How do you grip a surface that is greasy in one place, charged in the next, and elsewhere offers bare backbone? That is the problem posed by our target, a DUF1902 domain-containing protein from Planctomycetales. The site spans helix, strand and loop, and a binder has to bury its hydrophobic side chains while finding partners for its polar groups.

Here is the target: MDLSKYSGSGDVPVFNCVIYVSKSDDGGIHARVANLAEFECAAASEREAIMKLVPAFKERVRVLTQSGSEIPWIEPPSPKEPAEQERFVPVHL

And here is our starting minibinder, 81 residues long: MTLREKLIEVAREFKEKGYTEEDFTTEEAFKKFIAYAIKKYGVKNAFSFVEEDGLDFSDPFDRELAIDYMIYFRNIFREAQ

Structure prediction before any mutation:
Amino acid sequence: MDLSKYSGSGDVPVFNCVIYVSKSDDGGIHARVANLAEFECAAASEREAIMKLVPAFKERVRVLTQSGSEIPWIEPPSPKEPAEQERFVPVHL
Amino acid sequence: MTLREKLIEVAREFKEKGYTEEDFTTEEAFKKFIAYAIKKYGVKNAFSFVEEDGLDFSDPFDRELAIDYMIYFRNIFREAQ
């Protein structure tokens, strides 16, 4: 992959998508976004959960940014439960 | 140290080795940076999705994630003094 088309850009905004994942008793994955409300899902795998959450998170941030609305970040991120593991997923618009 | 602070230190070390931000436009440099950060600062959990399964750059979703991570690391690299 060649990313040279991004190398000359000024500041490219990158938004952190902080995700907590945990295993469900039935073998699946539960995932939630910790720094923006109303994003959670269940999936068969961590990859499937991230594929559901990251596009939705990105769309919410894009819409709010384009409308000039304040993004209601949860800062600091919601507390992690003992069974959860943190994943760091940056996104650009 | 936060994750971000650890990555800034890794970037400083890479600058001392002669790497530049232009190097972060290649898959090779991206992989080296992550591997070193995991080895030295133990940040594997934050990147385990990326490191354990690897990214398939022919997959559109994985390619978008790779772009996201590379832009983030380039910004870290620019910030590091």
């Amino acid at each position: 992959m060649d990313l040279s088309k991004y190398s000359g850009s000024g500041d490219v905004p990158v938004f952190n998508c902080v995700i907590y994942v945990s295993k469900s008793d039935d073998g699946g994955i539960h995932a939630r976004v910790a720094n923006l409300a109303e994003f959670e899902c269940a999936a068969a795998s961590e990859r499937e959960a991230i594929m559901k959450l990251v596009p939705a998170f990105k769309e919410r941030v894009r819409v709010l940014t384009q409308s000039g609305s304040e993004i209601p970040w949860i800062e600091p991120p919601s507390p992690k439960e003992p069974a959860e593991q943190e994943r760091f997923v940056p996104v650009h618009l | 140290m936060t994750l971000r602070e650890k990555l800034i230190e890794v970037a400083r070390e890479f600058k001392e080795k002669g790497y530049t931000e232009e190097d972060f436009t290649t898959e090779e440099a991206f992989k080296k940076f992550i591997a070193y950060a995991i080895k030295k600062y133990g940040v594997k959990n934050a990147f385990s999705f990326v490191e354990e399964d690897g990214l398939d750059f022919s997959d559109p979703f994985d390619r978008e994630l790779a772009i996201d991570y590379m832009i983030y690391f380039r910004n870290i690299f620019r910030e590091a003094q």

Every structure and every change in binding I describe is computed, not measured.

At the outset, the binder's fourth helix makes backbone hydrogen bonds to the target's Arg87 and Phe88. Its fifth helix lies across the target's two ends, while its Asp59 and Asp62 pair with the target's Arg47. We compare each design with the best so far, which I call the reference.

Should we make E22D and Y69F, predicted recognition of the target will continue essentially unaltered. The binder's residue 22, in helix 2, goes from no stable contact to grazing the target's Ser7. In helix 5, losing the hydroxyl of Tyr69 removes a hydrogen bond to the target's Phe88 backbone, but the ring lies against Phe88 and Pro90. Perhaps packing compensates. We keep the starting reference.

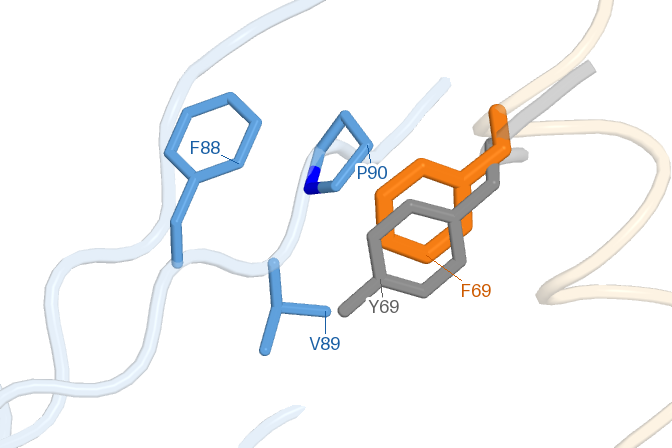
Y69F beside the target's Phe88 and Pro90, with the old side chain gray, the new one orange and target residues blue. Throughout, dashed lines are the polar contacts of just the one model drawn; the text counts only contacts that most of the models share.

Next come T25L and I71L, whose predicted outcome is a more stable complex. In helix 2, Thr25 only brushes the target's N-terminus, whereas leucine settles against its Tyr6. In helix 5, Leu71 keeps isoleucine's contacts with the target's Tyr6, Val12 and His92 but lets go of Val14. The binder's Glu22 and Arg74 also gain hydrogen bonds to the neighboring target loop. Better burial of Tyr6 is a plausible explanation, though we cannot divide the credit. This is our new reference.

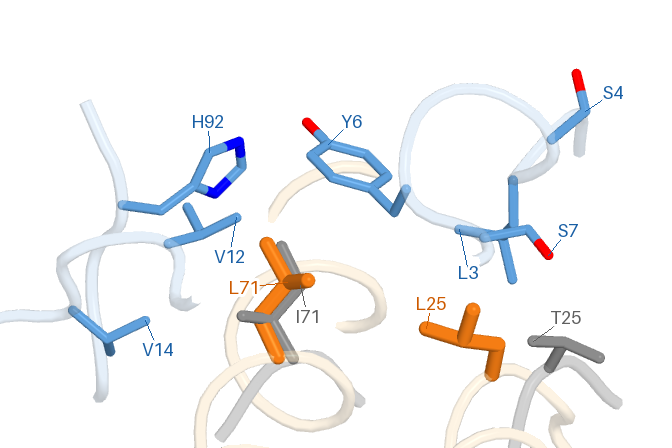
I71L and T25L, with the target's Tyr6, Val12, Val14 and His92.

I67F with Y72V, both in helix 5, likely makes a looser binder than the reference. Phe67 retains the target's Leu3, Tyr6 and His92 but loses Met1, and the binder's Leu71 slips off Tyr6. Val72 touches the same target residues as tyrosine: Val14, Phe88 and Pro90. The ring at 67 may crowd its neighbors, but either substitution could be responsible. We keep neither.

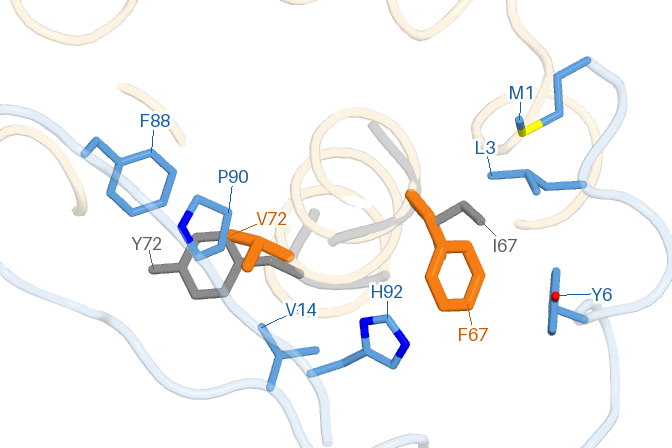
I67F and Y72V, with the target's Met1, Tyr6, Val14 and Phe88.

The A46Q variant's engagement with the target likely intensifies. This position in helix 4 already makes a backbone-to-backbone hydrogen bond with the target's Phe88. Glutamine preserves it and reaches along the strand to Glu86, presumably adding contact without bringing a like charge to that acid. We carry Gln46 forward.

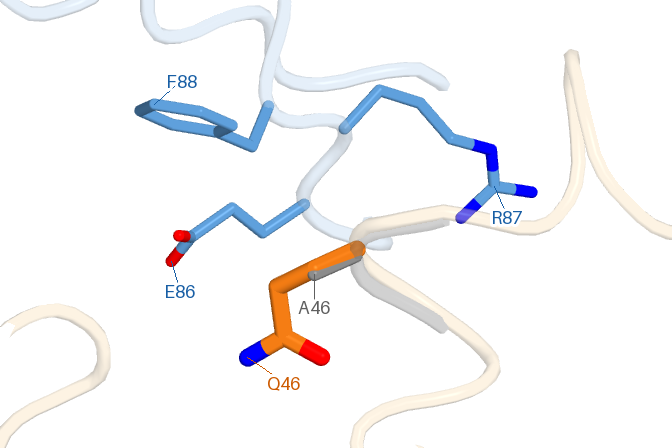
A46Q beside the target's Glu86, Arg87 and Phe88.

Computationally, the binder carrying F47Q and R63E compares very unfavorably with the reference. In helix 4, Phe47 rests on the target's Phe88, which glutamine scarcely reaches. In helix 5, Glu63 stays against the target's Met1, as arginine does, and adds a hydrogen bond to its backbone. The binder's Ile67 also loses the target's Leu3 and His92. I suspect the lost aromatic packing, without being able to isolate it. The reference stands.

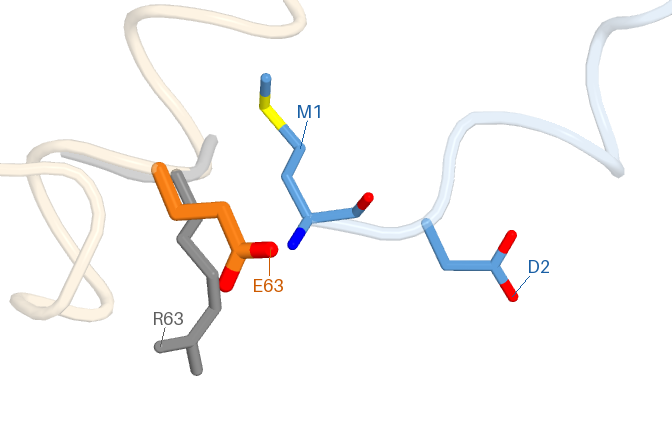
R63E beside the target's Met1 and Asp2.

Should we make L3N and R74K, predicted recognition will deteriorate sharply. The binder's Leu3, in helix 1, also leans on the target's Phe88, and asparagine all but abandons it. In helix 5, Arg74 hydrogen bonds to the target's Tyr6 backbone and to Ser9, while lysine reaches only the Ser9 backbone. Lost hydrophobic cover and lost hydrogen bonding could both contribute, and we discard the pair.

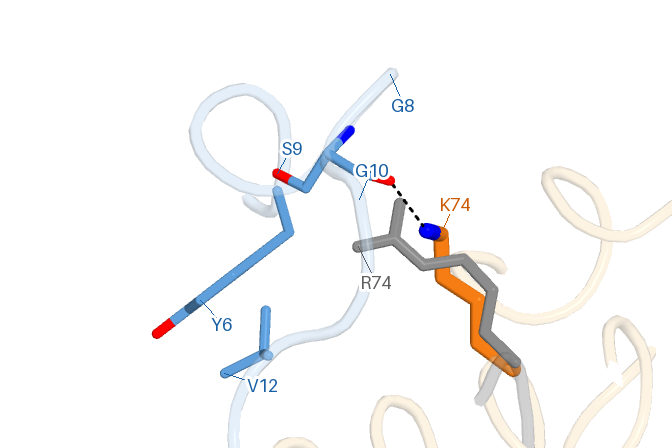
R74K with the target's Tyr6, Gly8, Ser9 and Gly10.

For D68H, the computed outcome is a destabilized complex. Asp68, in helix 5, sits against the target's Pro90 and Val91 and hydrogen bonds to both the backbone and side chain of the terminal His92. Histidine keeps all of this and also presses against His92. The contacts do not explain the loss, although the ring may be too bulky. Aspartate stays.

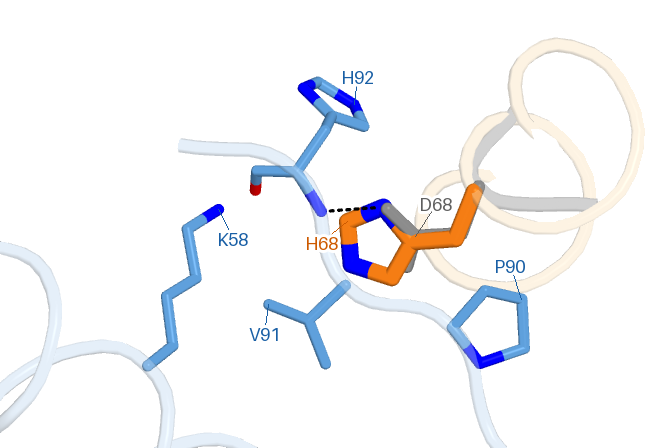
D68H with the target's Lys58, Pro90, Val91 and His92.

Q46E together with L71I likely loosens binding relative to the reference. Glu46 keeps the backbone bond to the target's Phe88 but leaves Glu86, as we might expect of two negative charges. Ile71 regains the target's Val14, while the binder's Glu22 loses its hydrogen bond to Ser7. Repulsion is a reasonable guess, but isoleucine may share the blame. Neither is retained.

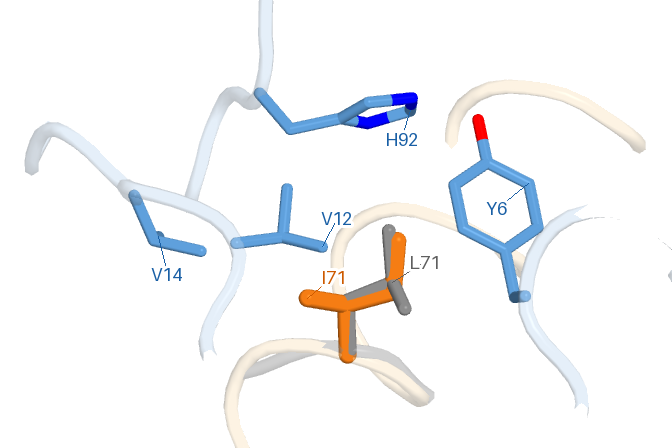
L71I among the target's Tyr6, Val12, Val14 and His92.

Now pair L71I with Y72K, and engagement with the target likely fades. Ile71 again adds the target's Val14. Lys72 keeps tyrosine's packing partners and gains a hydrogen bond to the target's Asn16, but the binder's Glu22 and Arg74 lose theirs to Ser7 and Ser9. Those losses, or a charge placed among hydrophobic residues, may outweigh the gain. The reference is unchanged.

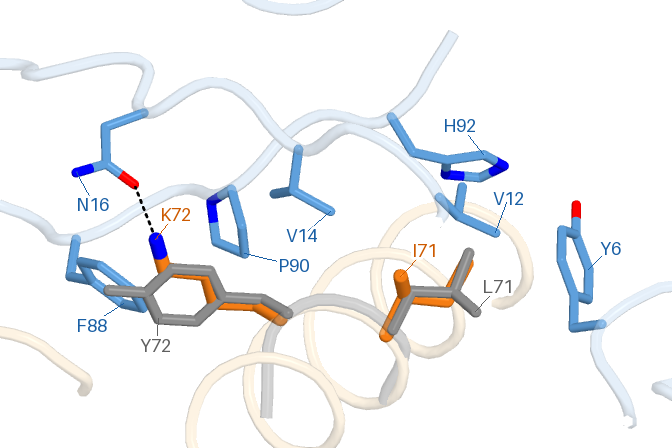
L71I and Y72K, with the target's Val14, Asn16, Phe88 and Pro90.

In the calculations, the binder carrying Q46S and Y72V binds less favorably than the reference. Serine keeps the backbone bond to the target's Phe88 but no longer reaches Glu86. Valine again touches the target's Val14, Phe88 and Pro90. Giving up glutamine's reach could account for the result, though valine is not tested alone. We set both aside.

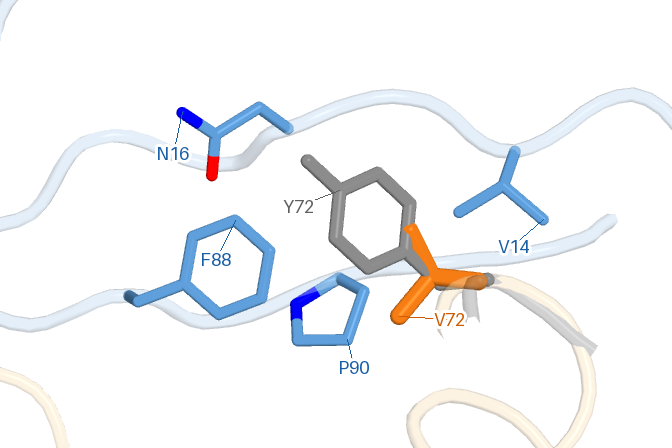
Y72V facing the target's Val14, Asn16, Phe88 and Pro90.

Should we make Y72A, predicted recognition will improve. Alanine gives up the target's Val14 and Phe88 and touches only Pro90. But look at helix 4: the binder's Asn45 gains a hydrogen bond to the target's Glu86 backbone, and Gln46 gains packing and another hydrogen bond at Phe88. My inference is that a very small side chain lets the binder seat better against the strand, in a way that valine and lysine may not. Ala72 joins the reference.

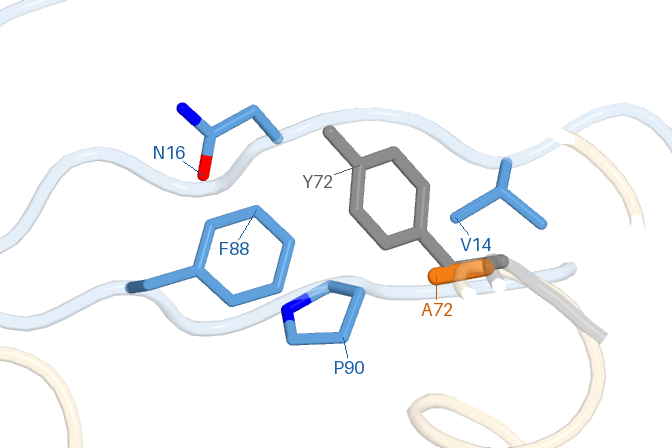
Y72A facing the target's Val14, Phe88 and Pro90.

The predicted outcome of E64Q is a complex of about the same stability. In the reference, Glu64 of helix 5 only grazes the target's Lys58 and His92. Glutamine hydrogen bonds to His92, but the binder's Ile67 loses contact with that residue, so the effects may cancel. We keep glutamate.

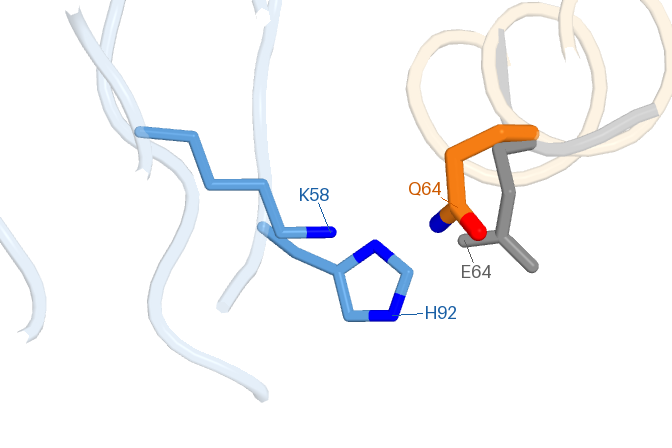
E64Q near the target's Lys58 and His92.

L25V likely yields a looser binder than the reference. The shorter valine meets the target's Leu3 instead of Tyr6, and the binder's nearby Glu22 loses its hold on Ser7 and Gly8. Leucine's reach to the tyrosine seems to matter, which also fits the poor contact made by threonine. Leucine stays.

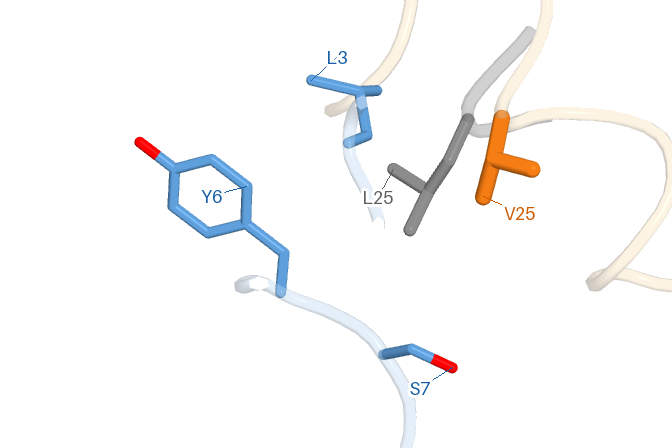
L25V with the target's Leu3, Tyr6 and Ser7.

With F49I and D68S, the variant's engagement likely strengthens. In helix 4, Phe49 spreads over the target's Glu46, Ile50, Arg87 and Val89, whereas isoleucine touches only Ile50. Ser68 preserves aspartate's packing and its hydrogen bonds to the target's His92, and the binder's Glu64 now bonds to His92 too. This comparison cannot tell us which substitution helps, and both enter the reference.

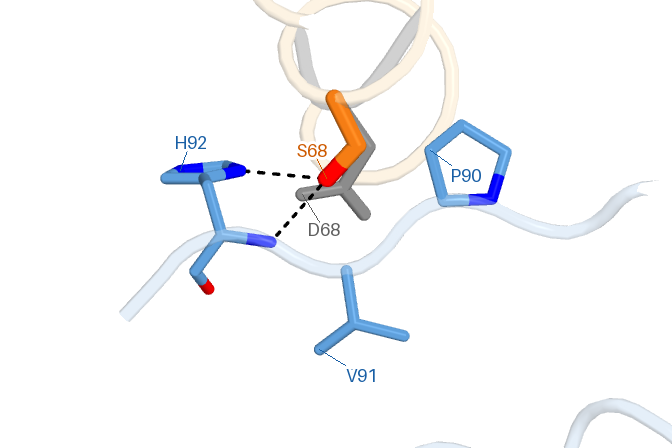
D68S with the target's Pro90, Val91 and His92.

Computationally, the binder carrying R74V compares unfavorably with the reference. Arginine hydrogen bonds to the target's Tyr6 backbone and Ser9, while valine makes no lasting contact. The binder's Asn75 also loses its bond to the target's Val12 backbone. This loop appears to want a long hydrogen-bond donor, so we keep arginine.

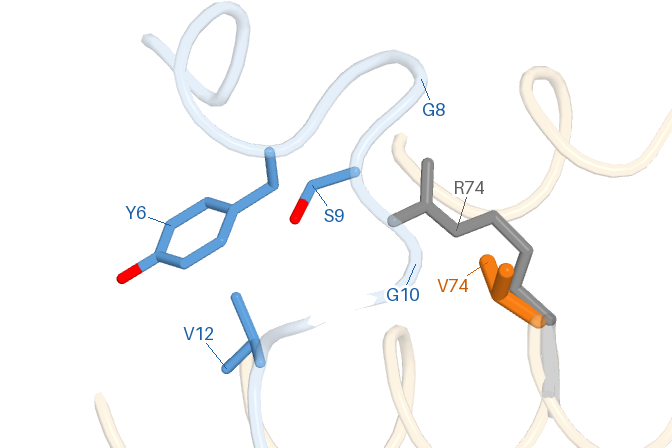
R74V beside the target's Tyr6, Gly8, Ser9 and Val12.

Should we make S68D, predicted recognition will deteriorate. Aspartate makes the same contacts as serine with the target's Pro90, Val91 and His92, but the binder's Asn45 and Gln46 lose hydrogen bonds to Glu86. This reversal isolates a benefit from serine, which we retain. Since histidine fares worse than aspartate, I infer that a small, neutral, polar group fits best here.

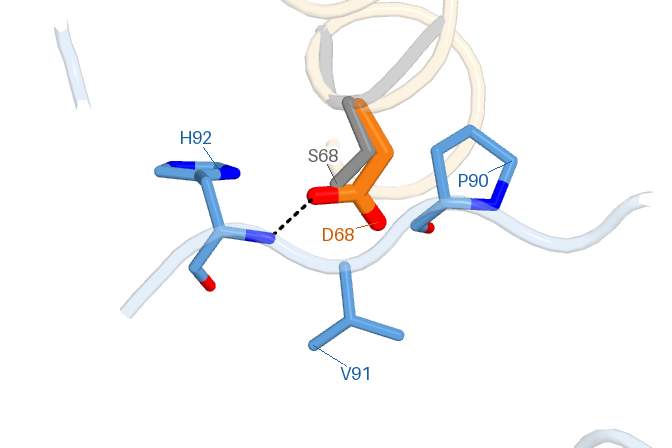
S68D with the target's Pro90, Val91 and His92.

The best design overall therefore carries T25L, A46Q, F49I, D68S, I71L and Y72A. It is predicted to bind far better than the start, with a confidently modelled interface.

Here is its sequence: MTLREKLIEVAREFKEKGYTEEDFLTEEAFKKFIAYAIKKYGVKNQFSIVEEDGLDFSDPFDRELAISYMLAFRNIFREAQ

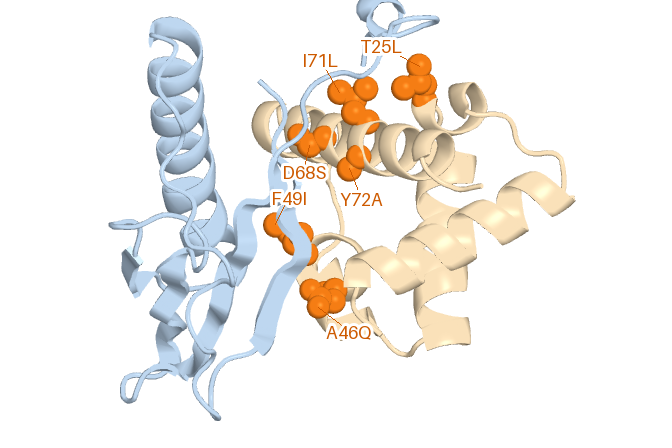
The final complex, with the target pale blue, the binder pale orange and the side chains that differ from the start as orange spheres.

So what does this target want? The predictions favor hydrophobic cover for its Tyr6 from the binder's Leu25, Ile67 and Leu71, and for its Phe88 from the binder's Leu3 and Phe47, although of these only position 25 is tested alone. They favor glutamine at binder position 46 along the strand, arginine at 74 to bond with the loop, and small side chains near the target's C-terminus: serine at 68 and alanine at 72. The binder's Asp59 and Asp62 keep their salt bridges to the target's Arg47 in the final model, but their contribution is untested.

The predictions argue against shortening binder residues 25 or 74 and against bulk at 68 or 72. More tentatively, they disfavor an acid at 46, isoleucine at 71, and polar replacements at 3 or 47. Above all, they favor a good overall fit, since a side chain that touches more of the target does not necessarily make a better design.